Mutational analysis of a minibinder against a TerB family tellurite resistance protein

The binder covered a largely helical surface of a TerB family tellurite resistance protein, where hydrophobic side chains lay beside an acidic loop and a border of charged and polar residues. The starting design, a 93-residue minibinder, met this surface with its first and fourth helices. Every structure and outcome described here was predicted by computation, and none was measured.

Target sequence (possibly one domain of the protein): MALIDLFDSGDKKKRLSHIKNLVALAASDGEIDKNELDLIFRIGAKVGLTRDELLRIIQRPESISFRAPESFREKIEQLYDMVLIMMIDGEIHENEVALCKLTAIRLGFKHQIIDRMVHDVIDMLAKGLALNIVLSNLEREYA

Starting binder sequence: SKEVEEVRERAIELTEKLIEKMEKKAKEGDEDAKKALKILRKQLKYLKEGDIEEALKYDKEAREYFKKSPDFDIRRIAYVINLLMLAYILANE

Co-folded model of the target and the binder:
């Protein structure tokens, strides 16, 4: 097994898990619509998932699990990972920013901080800041 | 395509599973389950006929009942049925 195959396999499982989490988080408010699902599928395609893989994610209710993060740190880690996959090609569009804000609501962040916090995460990721630095900054500012 | 038809068939299977769960509750006297059954049977009819746009209208009505259910499995199944119908529509655009 080539080293690239091992890294690709690990990366793909993580990408699948994040797409599953986006779909599962939408269940918390019961308000996914066609446009949101289309956007989630387009994000999945951006990170290298095939249409068949995306369709298989949603076919089994028992395989769609929502793990509600309990801690602020865990919520930030999930938000960071999701913003990272949305920005994988170096850009983030307005509808993806809107999905980031909705994801933050679904993760349980306070509504009054979401706009600023999401833009801060996007800005820090655009600057190439690592997760531990993003966590430290957000804990200082918003915790 | 084959994957798209699998999505519709899965929505049918899960709708039948919800009907079975609601039939048990209705036999126990649950009036909300009786109302949900009427909606789900219409939804199932249109799913089987391939009229997914019409099935989705009944799904929207049924989900008002299911989103309030304390049973996580019921909420999860209802959510997945909605996802499958939306995915079917997207695949045919």
């Amino acid at each position: 097994m080539a080293l690239i195959d091992l890294f690709d396999s690990g990366d793909k499982k993580k990408r699948l898990s994040h797409i599953k989490n986006l779909v599962a988080l939408a269940a918390s408010d019961g308000e996914i619509d066609k446009n949101e699902l289309d956007l989630i599928f387009r994000i999945g395609a951006k990170v290298g998932l095939t249409r068949d893989e995306l369709l298989r994610i949603i076919q089994r209710p028992e395989s769609i699990s929502f793990r509600a993060p309990e801690s602020f740190r865990e919520k930030i880690e999930q938000l960071y990972d999701m913003v990272l996959i949305m920005m994988i090609d170096g850009e983030i569009h307005e509808n993806e920013v809107a999905l980031c804000k909705l994801t933050a609501i679904r993760l349980g962040f306070k509504h009054q901080i979401i706009d600023r916090m999401v833009h801060d995460v996007i800005d820090m990721l655009a600057k190439g800041l690592a997760l531990n630095i993003v966590l430290s900054n957000l804990e200082r500012e918003y915790a | 395509s084959k994957e798209v038809e699998e999505v519709r068939e899965r929505a049918i299977e899960l709708t039948e599973k919800l009907i079975e769960k609601m039939e048990k509750k209705a036999k126990e006297g649950d009036e909300d389950a009786k109302k949900a059954l009427k909606i789900l049977r219409k939804q199932l009819k249109y799913l089987k006929e391939g009229d997914i746009e019409e099935a989705l209208k009944y799904d929207k009505e049924a989900r008002e009942y299911f989103k309030k259910s304390p049973d996580f499995d019921i909420r999860r199944i209802a959510y997945v049925i909605n996802l499958l119908m939306l995915a079917y529509i997207l695949a045919n655009e």

Each candidate was made from, and compared with, the template, meaning the best design up to that point. All mutations were in the binder.

1. The first candidate carried p.Glu93Trp, at the C-terminus, where the glutamate had formed a salt bridge with target Lys34. It scored far below the template. No binding pose could be predicted with confidence, perhaps because a bulky, neutral indole could not replace the charge pairing.

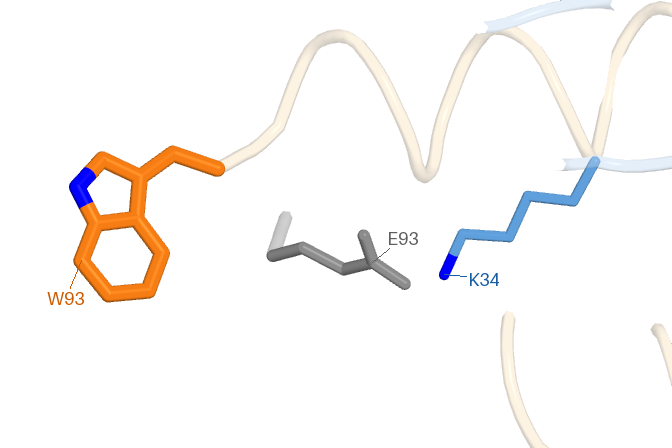
The p.Glu93Trp site beside target Lys34, with the old side chain in gray, the new one in orange and the target in blue. Only one of the repeated predictions is pictured each time, with dashes for its possible hydrogen bonds; some don't hold up in repeat predictions, and the text doesn't count them.

2. In helix 4, p.Ala87Asn replaced a methyl group that only grazed target Leu37, Phe41, Leu55 and Ile58. The candidate underperformed badly in silico, and its placement was uncertain. Those hydrophobic neighbours probably offered the larger, polar amide neither room nor hydrogen-bonding partners.

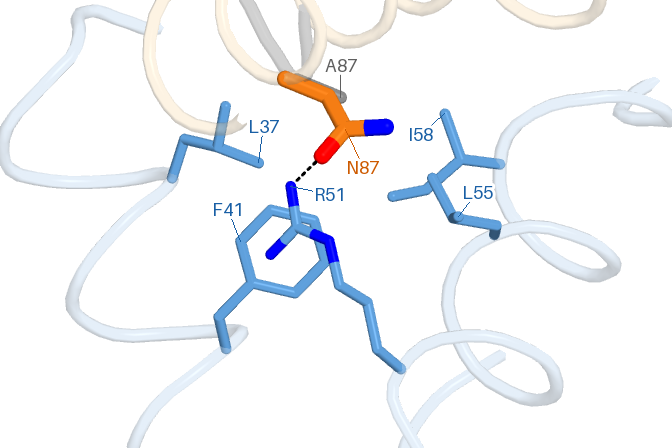
The p.Ala87Asn site among target Leu37, Phe41, Arg51, Leu55 and Ile58.

3. Leu90, further along helix 4, rested against target Lys34, Leu37 and Asp38 and was shortened by p.Leu90Ala. The result scored far below the template, with no reliable pose. Alanine presumably could not reach the leucine and the aliphatic part of the lysine on that target helix.

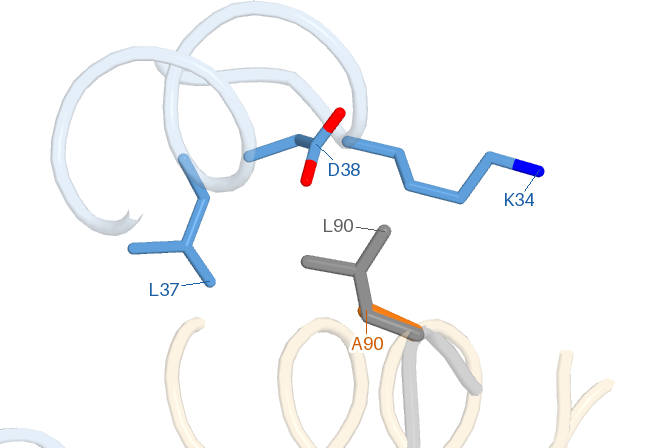
The p.Leu90Ala variant laid onto the earlier design's pose, with target Lys34, Leu37 and Asp38.

4. The mutation p.Ile77Tyr altered a helix 4 residue in contact with target Pro61. This candidate scored below the template. Its pose could not be assigned confidently, so a poor fit of the larger ring remained conjecture.

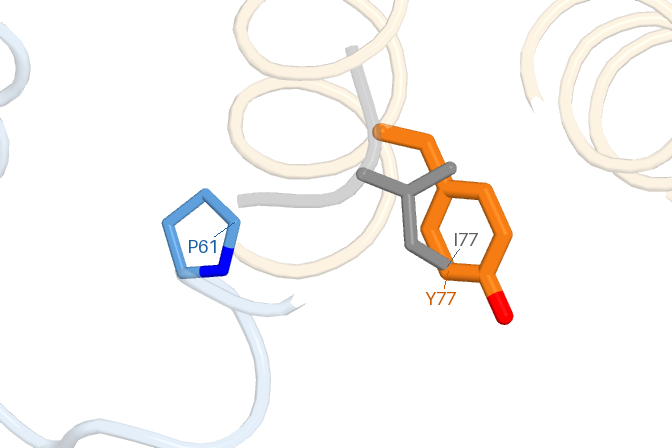
The p.Ile77Tyr site next to target Pro61.

5. Two helix 4 positions changed in p.Arg76Glu + p.Tyr79Val. Arg76 had lain against target Pro61 and hydrogen-bonded to its backbone, while Tyr79 had bonded to the backbone of target Val23 and Ala27 and touched both, along with Ile32. The pair outperformed the template in silico and was carried forward. Glu76 now hydrogen-bonded to target Ser65, and Val79 met target Gly30. Binder Val7 gained contact with target Gln59, while binder Ile77 left target Pro61. The smaller side chains may have let the helix settle differently, but neither mutation could be credited alone.

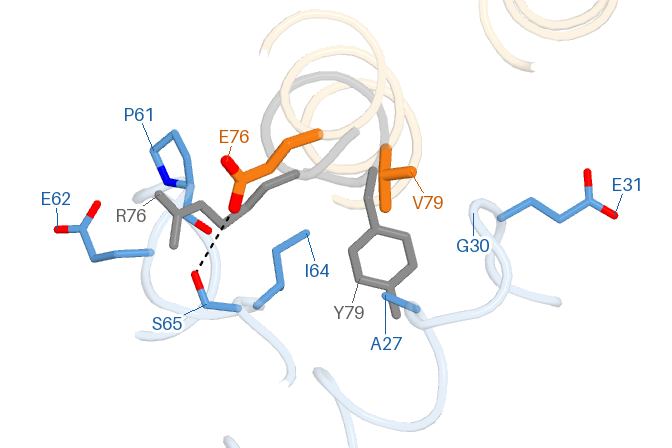
The p.Arg76Glu + p.Tyr79Val sites, with target residues including Ala27, Gly30, Pro61 and Ser65.

6. Ala87, by now in contact with target Phe41, was enlarged by p.Ala87Phe. The candidate scored far below the template. The ring reached target Phe41, Arg51, Leu55 and Ile58, but helix 1 lost contacts with target Asp52 and Gln59. Together with the asparagine result, this suggested a site with little spare room, even for a hydrophobic group.

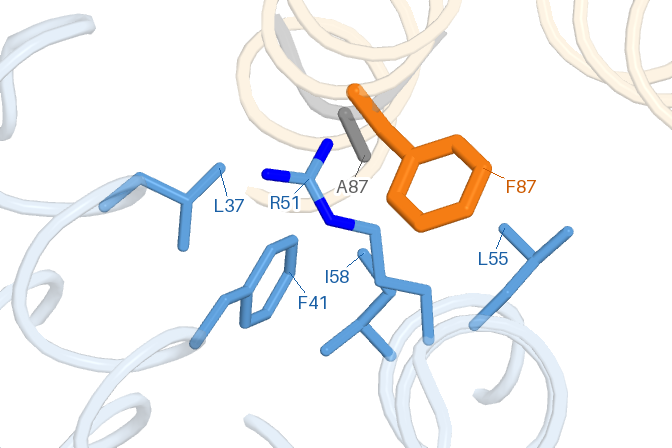
The p.Ala87Phe site among target Leu37, Phe41, Arg51, Leu55 and Ile58.

7. At the N-terminus, p.Ser1Glu replaced a serine hydrogen-bonded to target Arg51. A large drop below the template followed. The glutamate formed a salt bridge with Arg51 but also approached target Asp52, and repulsion between the two carboxylates may have outweighed the new pairing.

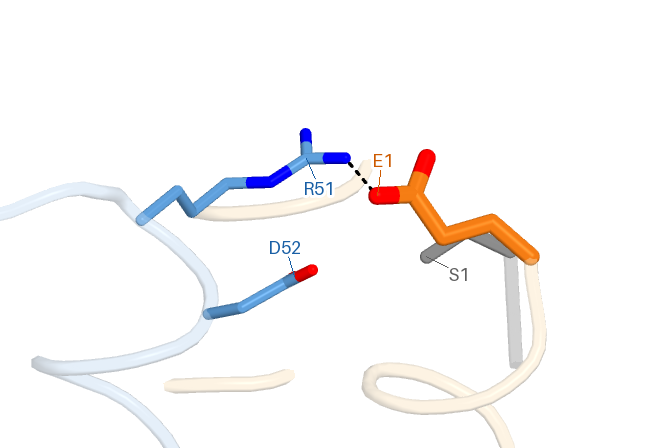
The p.Ser1Glu site beside target Arg51 and Asp52.

8. The mutation p.Val79Ala trimmed the side chain that met target Gly30. It underperformed in silico. Alanine still touched Gly30, but binder Arg10, Val80 and Ala87 lost contacts with target Gln59, Pro61 and Phe41, respectively. Valine's additional bulk may have helped to seat the helix against the target loop.

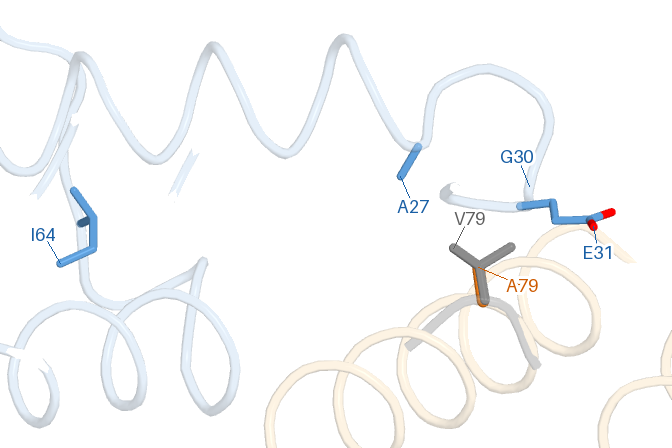
The p.Val79Ala site with target Ala27, Gly30, Glu31 and Ile64.

9. In helix 1, p.Arg8Tyr changed a residue with no persistent target contact. The candidate scored above the template and replaced it. Tyr8 also stayed clear of the target. Binder Glu64 approached the like-charged target Glu31, binder Arg10 lost its hydrogen bond to target Gln59, and binder Val80 left target Pro61. These changes did not explain the gain.

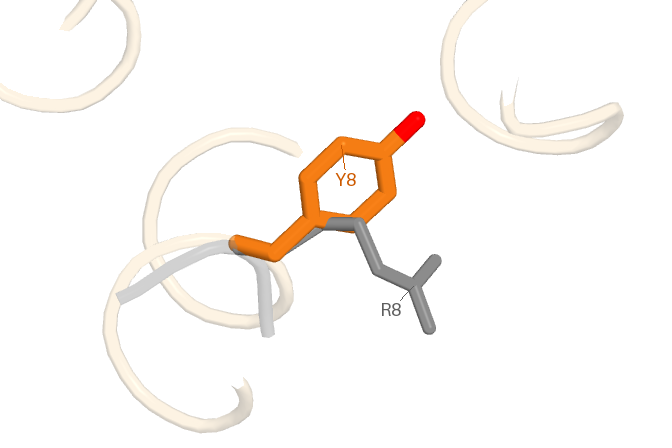
The p.Arg8Tyr site, with no target residue near enough to be drawn.

10. The neighbouring Val7, which lay against target Leu55 and Gln59, received a hydroxyl in place of a methyl through p.Val7Thr. This design outperformed the template in silico and became the new one. Thr7 hydrogen-bonded to Gln59, as did the backbone of binder Glu3, and binder Arg10 regained its bond to the Gln59 backbone. Glu3 also met target Arg56, although binder Val4 left Leu55. A polar group of valine's size probably suited the glutamine amide.

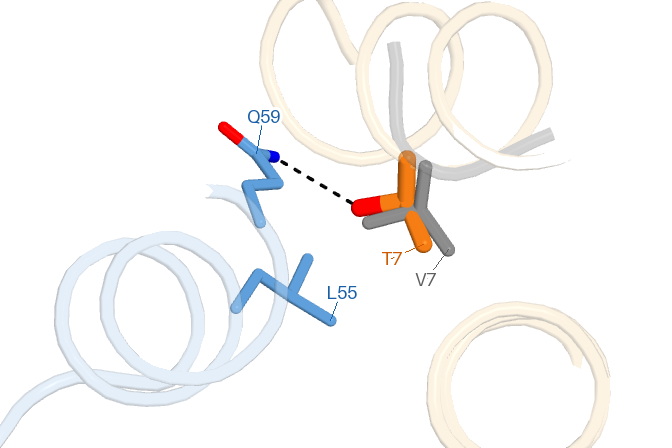
The p.Val7Thr site beside target Leu55 and Gln59.

11. Leu86 in helix 4 spanned target Ile32, Asp33 and Lys34 before the mutation p.Leu86Arg. The candidate scored far below the template. Arginine kept contact with Ile32 and hydrogen-bonded to its backbone, but no longer covered the other two. Binder Lys67 lost its salt bridge to target Glu31, and binder Leu90 left Lys34. A long, charged chain seemed a poor substitute for leucine's compact packing.

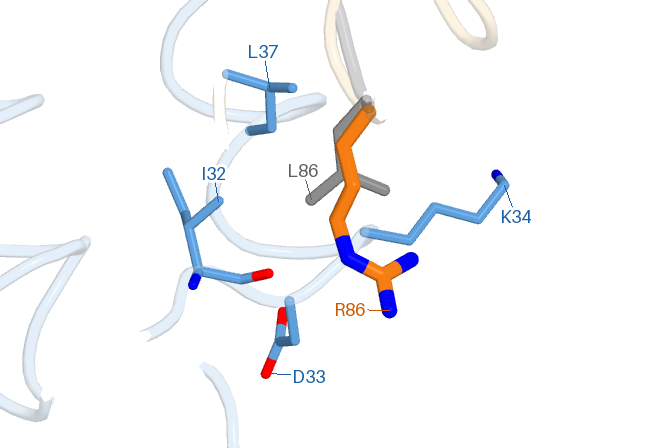
The p.Leu86Arg site with target Ile32, Asp33, Lys34 and Leu37.

12. The mutation p.Leu83Phe put a ring where a helix 4 leucine had nestled against target Val23 and Ile32. In silico, it underperformed by a wide margin. Phenylalanine added contacts with target Ala26 and Ala27, but binder Ala87 left target Phe41, and binder Ser1 switched from target Arg51 to Asp52. The rigid ring may have pushed the binder out of its earlier seating.

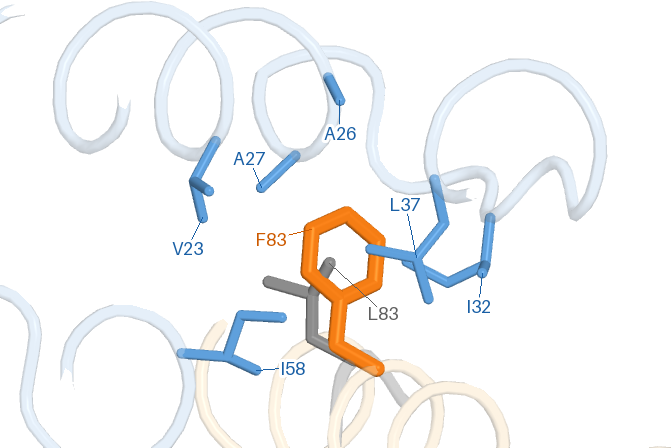
The p.Leu83Phe site among target Val23, Ala26, Ala27, Ile32, Leu37 and Ile58.

13. Thr7, hydrogen-bonded to target Gln59, was exchanged in p.Thr7Ile. The result scored below the template. Isoleucine touched target Leu55 and Gln59, as valine had, while binder Glu3 lost its bonds to Gln59 and its contact with target Arg56. Threonine's advantage over both hydrophobic residues pointed to the hydroxyl as the useful feature.

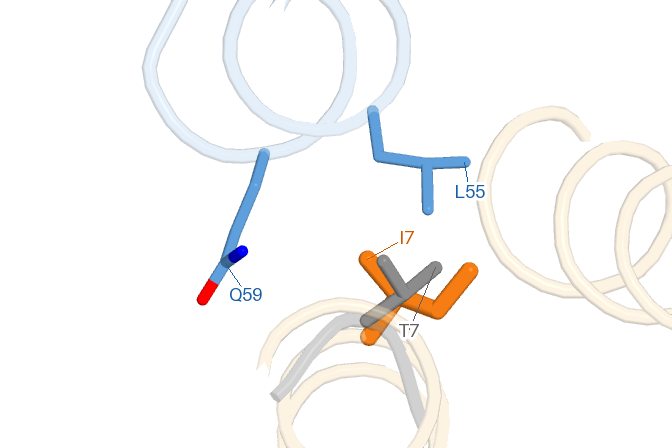
The p.Thr7Ile site beside target Leu55 and Gln59.

14. With p.Leu90Arg, a charge replaced the leucine lying across target Lys34, Leu37, Asp38 and Phe41. This candidate fell far below the template. Arginine formed a salt bridge with Asp38 and still touched Phe41, but gave up Lys34 and Leu37, and binder Ala87 lost Phe41. As with alanine, the likely cost was the loss of leucine's broad hydrophobic coverage.

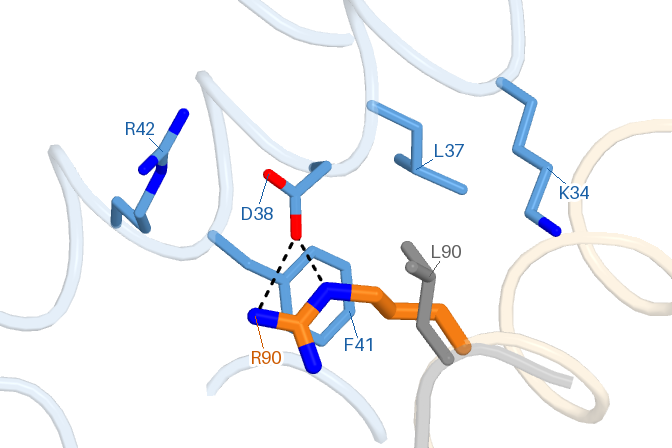
The p.Leu90Arg site with target Lys34, Leu37, Asp38, Phe41 and Arg42.

15. The combination p.Arg10Asn + p.Arg63Gln removed two arginines. Arg10 in helix 1 had bonded to the backbone of target Gln59 and lain against the like-charged target Arg60, whereas Arg63 in helix 3 merely brushed target Gly30 and Glu31. The candidate underperformed heavily in silico and gave no dependable pose. Asparagine may have been too short to reach Gln59, although the two effects could not be separated.

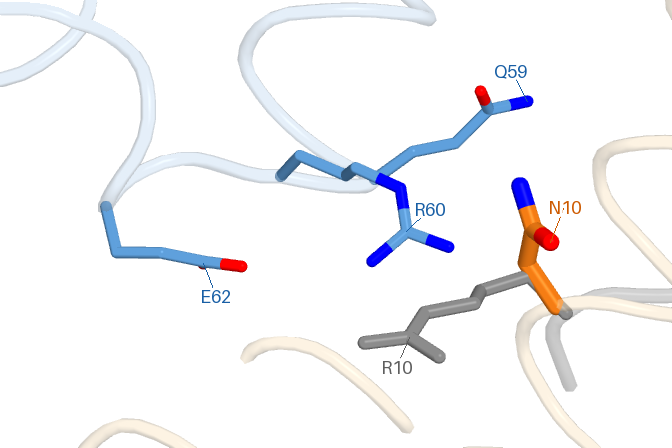
The p.Arg10Asn site near target Gln59, Arg60 and Glu62.

16. The leucine against target Val23 and Ile32 was changed again, by p.Leu83Met. The candidate scored about level with the template, which was retained. Methionine kept the same partners, suggesting that a flexible hydrophobic chain of similar volume could fit where a ring fitted poorly.

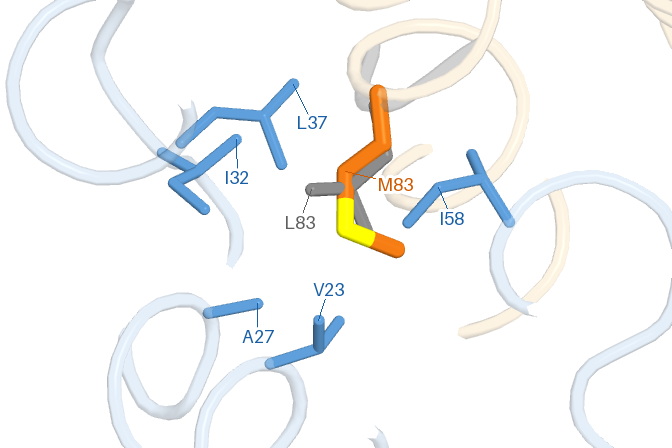
The p.Leu83Met site among target Val23, Ala27, Ile32, Leu37 and Ile58.

17. Leu84 in helix 4, in contact with target Ile58 and Gln59, was replaced through p.Leu84Phe. The outcome lay far below the template. Phenylalanine made no lasting target contact, binder Ser1 lost its bond to target Arg51, and binder Glu3 lost contacts with target Arg56 and Gln59. The ring probably could not occupy leucine's space, disturbing helix 1 in turn.

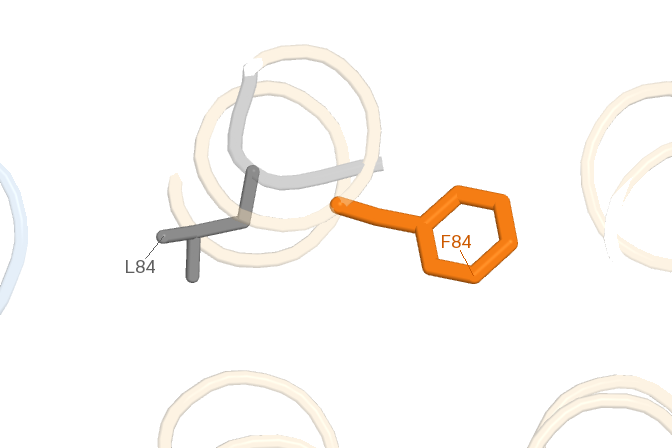
The p.Leu84Phe site, with the old binder laid onto the new pose and no target residue near enough to be drawn.

18. In p.Glu6Arg + p.Val79Ile, Glu6 of helix 1 had only skimmed target Gln59, and Val79 had rested on target Gly30. The candidate scored far below the template. The pose shifted, leaving Arg6 marginally in touch with Gln59 and Ile79 with target Ala27, while binder Ser1 and Arg10 lost contacts with target Arg51 and Arg60, respectively. Either the charge reversal or the added bulk could have been responsible.

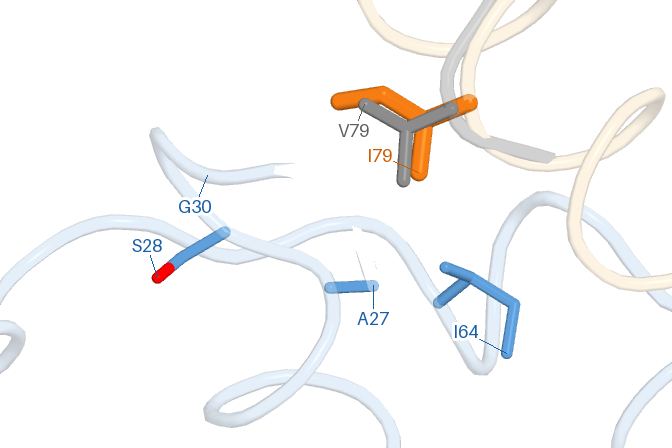
The p.Val79Ile site with target Ala27, Ser28, Gly30 and Ile64.

The best design overall was candidate 10, which carried p.Val7Thr + p.Arg8Tyr + p.Arg76Glu + p.Tyr79Val. It scored far above the starting design, and its interface was predicted with confidence.

Final binder sequence: SKEVEETYERAIELTEKLIEKMEKKAKEGDEDAKKALKILRKQLKYLKEGDIEEALKYDKEAREYFKKSPDFDIREIAVVINLLMLAYILANE

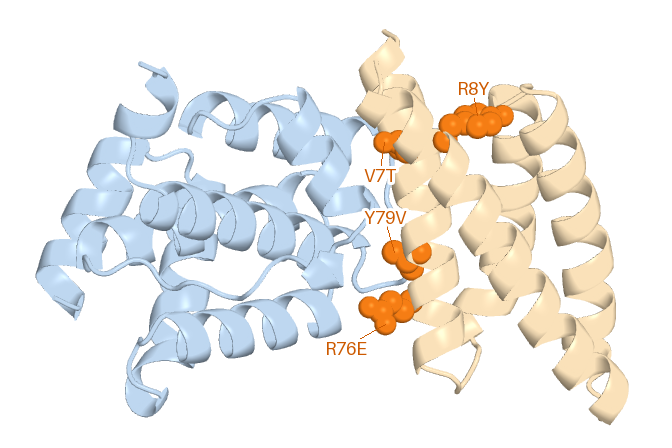
The final complex, with the target in pale blue, the binder in pale orange and the side chains that differ from the start as orange spheres.

The predictions favored a closely fitted aliphatic face on binder helix 4. This meant leucine or methionine at position 83 against target Val23 and Ile32, leucine at 84 against target Ile58 and Gln59, leucine at 86 along target Ile32 to Lys34, and leucine at 90 across target Lys34, Leu37, Asp38 and Phe41. Binder position 87 did best as a small alanine beside target Phe41, and valine was preferred to alanine at 79, by target Gly30.

Around this core, the models favored polar partners. Binder Thr7, Glu3 and Arg10 hydrogen-bonded to target Gln59, and neutral Ser1 to target Arg51. Binder Glu3, Lys67 and Glu93 formed salt bridges with target Arg56, Glu31 and Lys34, respectively. The predictions argued against aromatic rings at binder positions 77, 83, 84, 87 and 93, asparagine at 87, alanine at 90, arginine at 86 or 90, and glutamate at position 1 beside target Asp52. An added contact or salt bridge brought no predicted benefit when the surrounding fit was lost.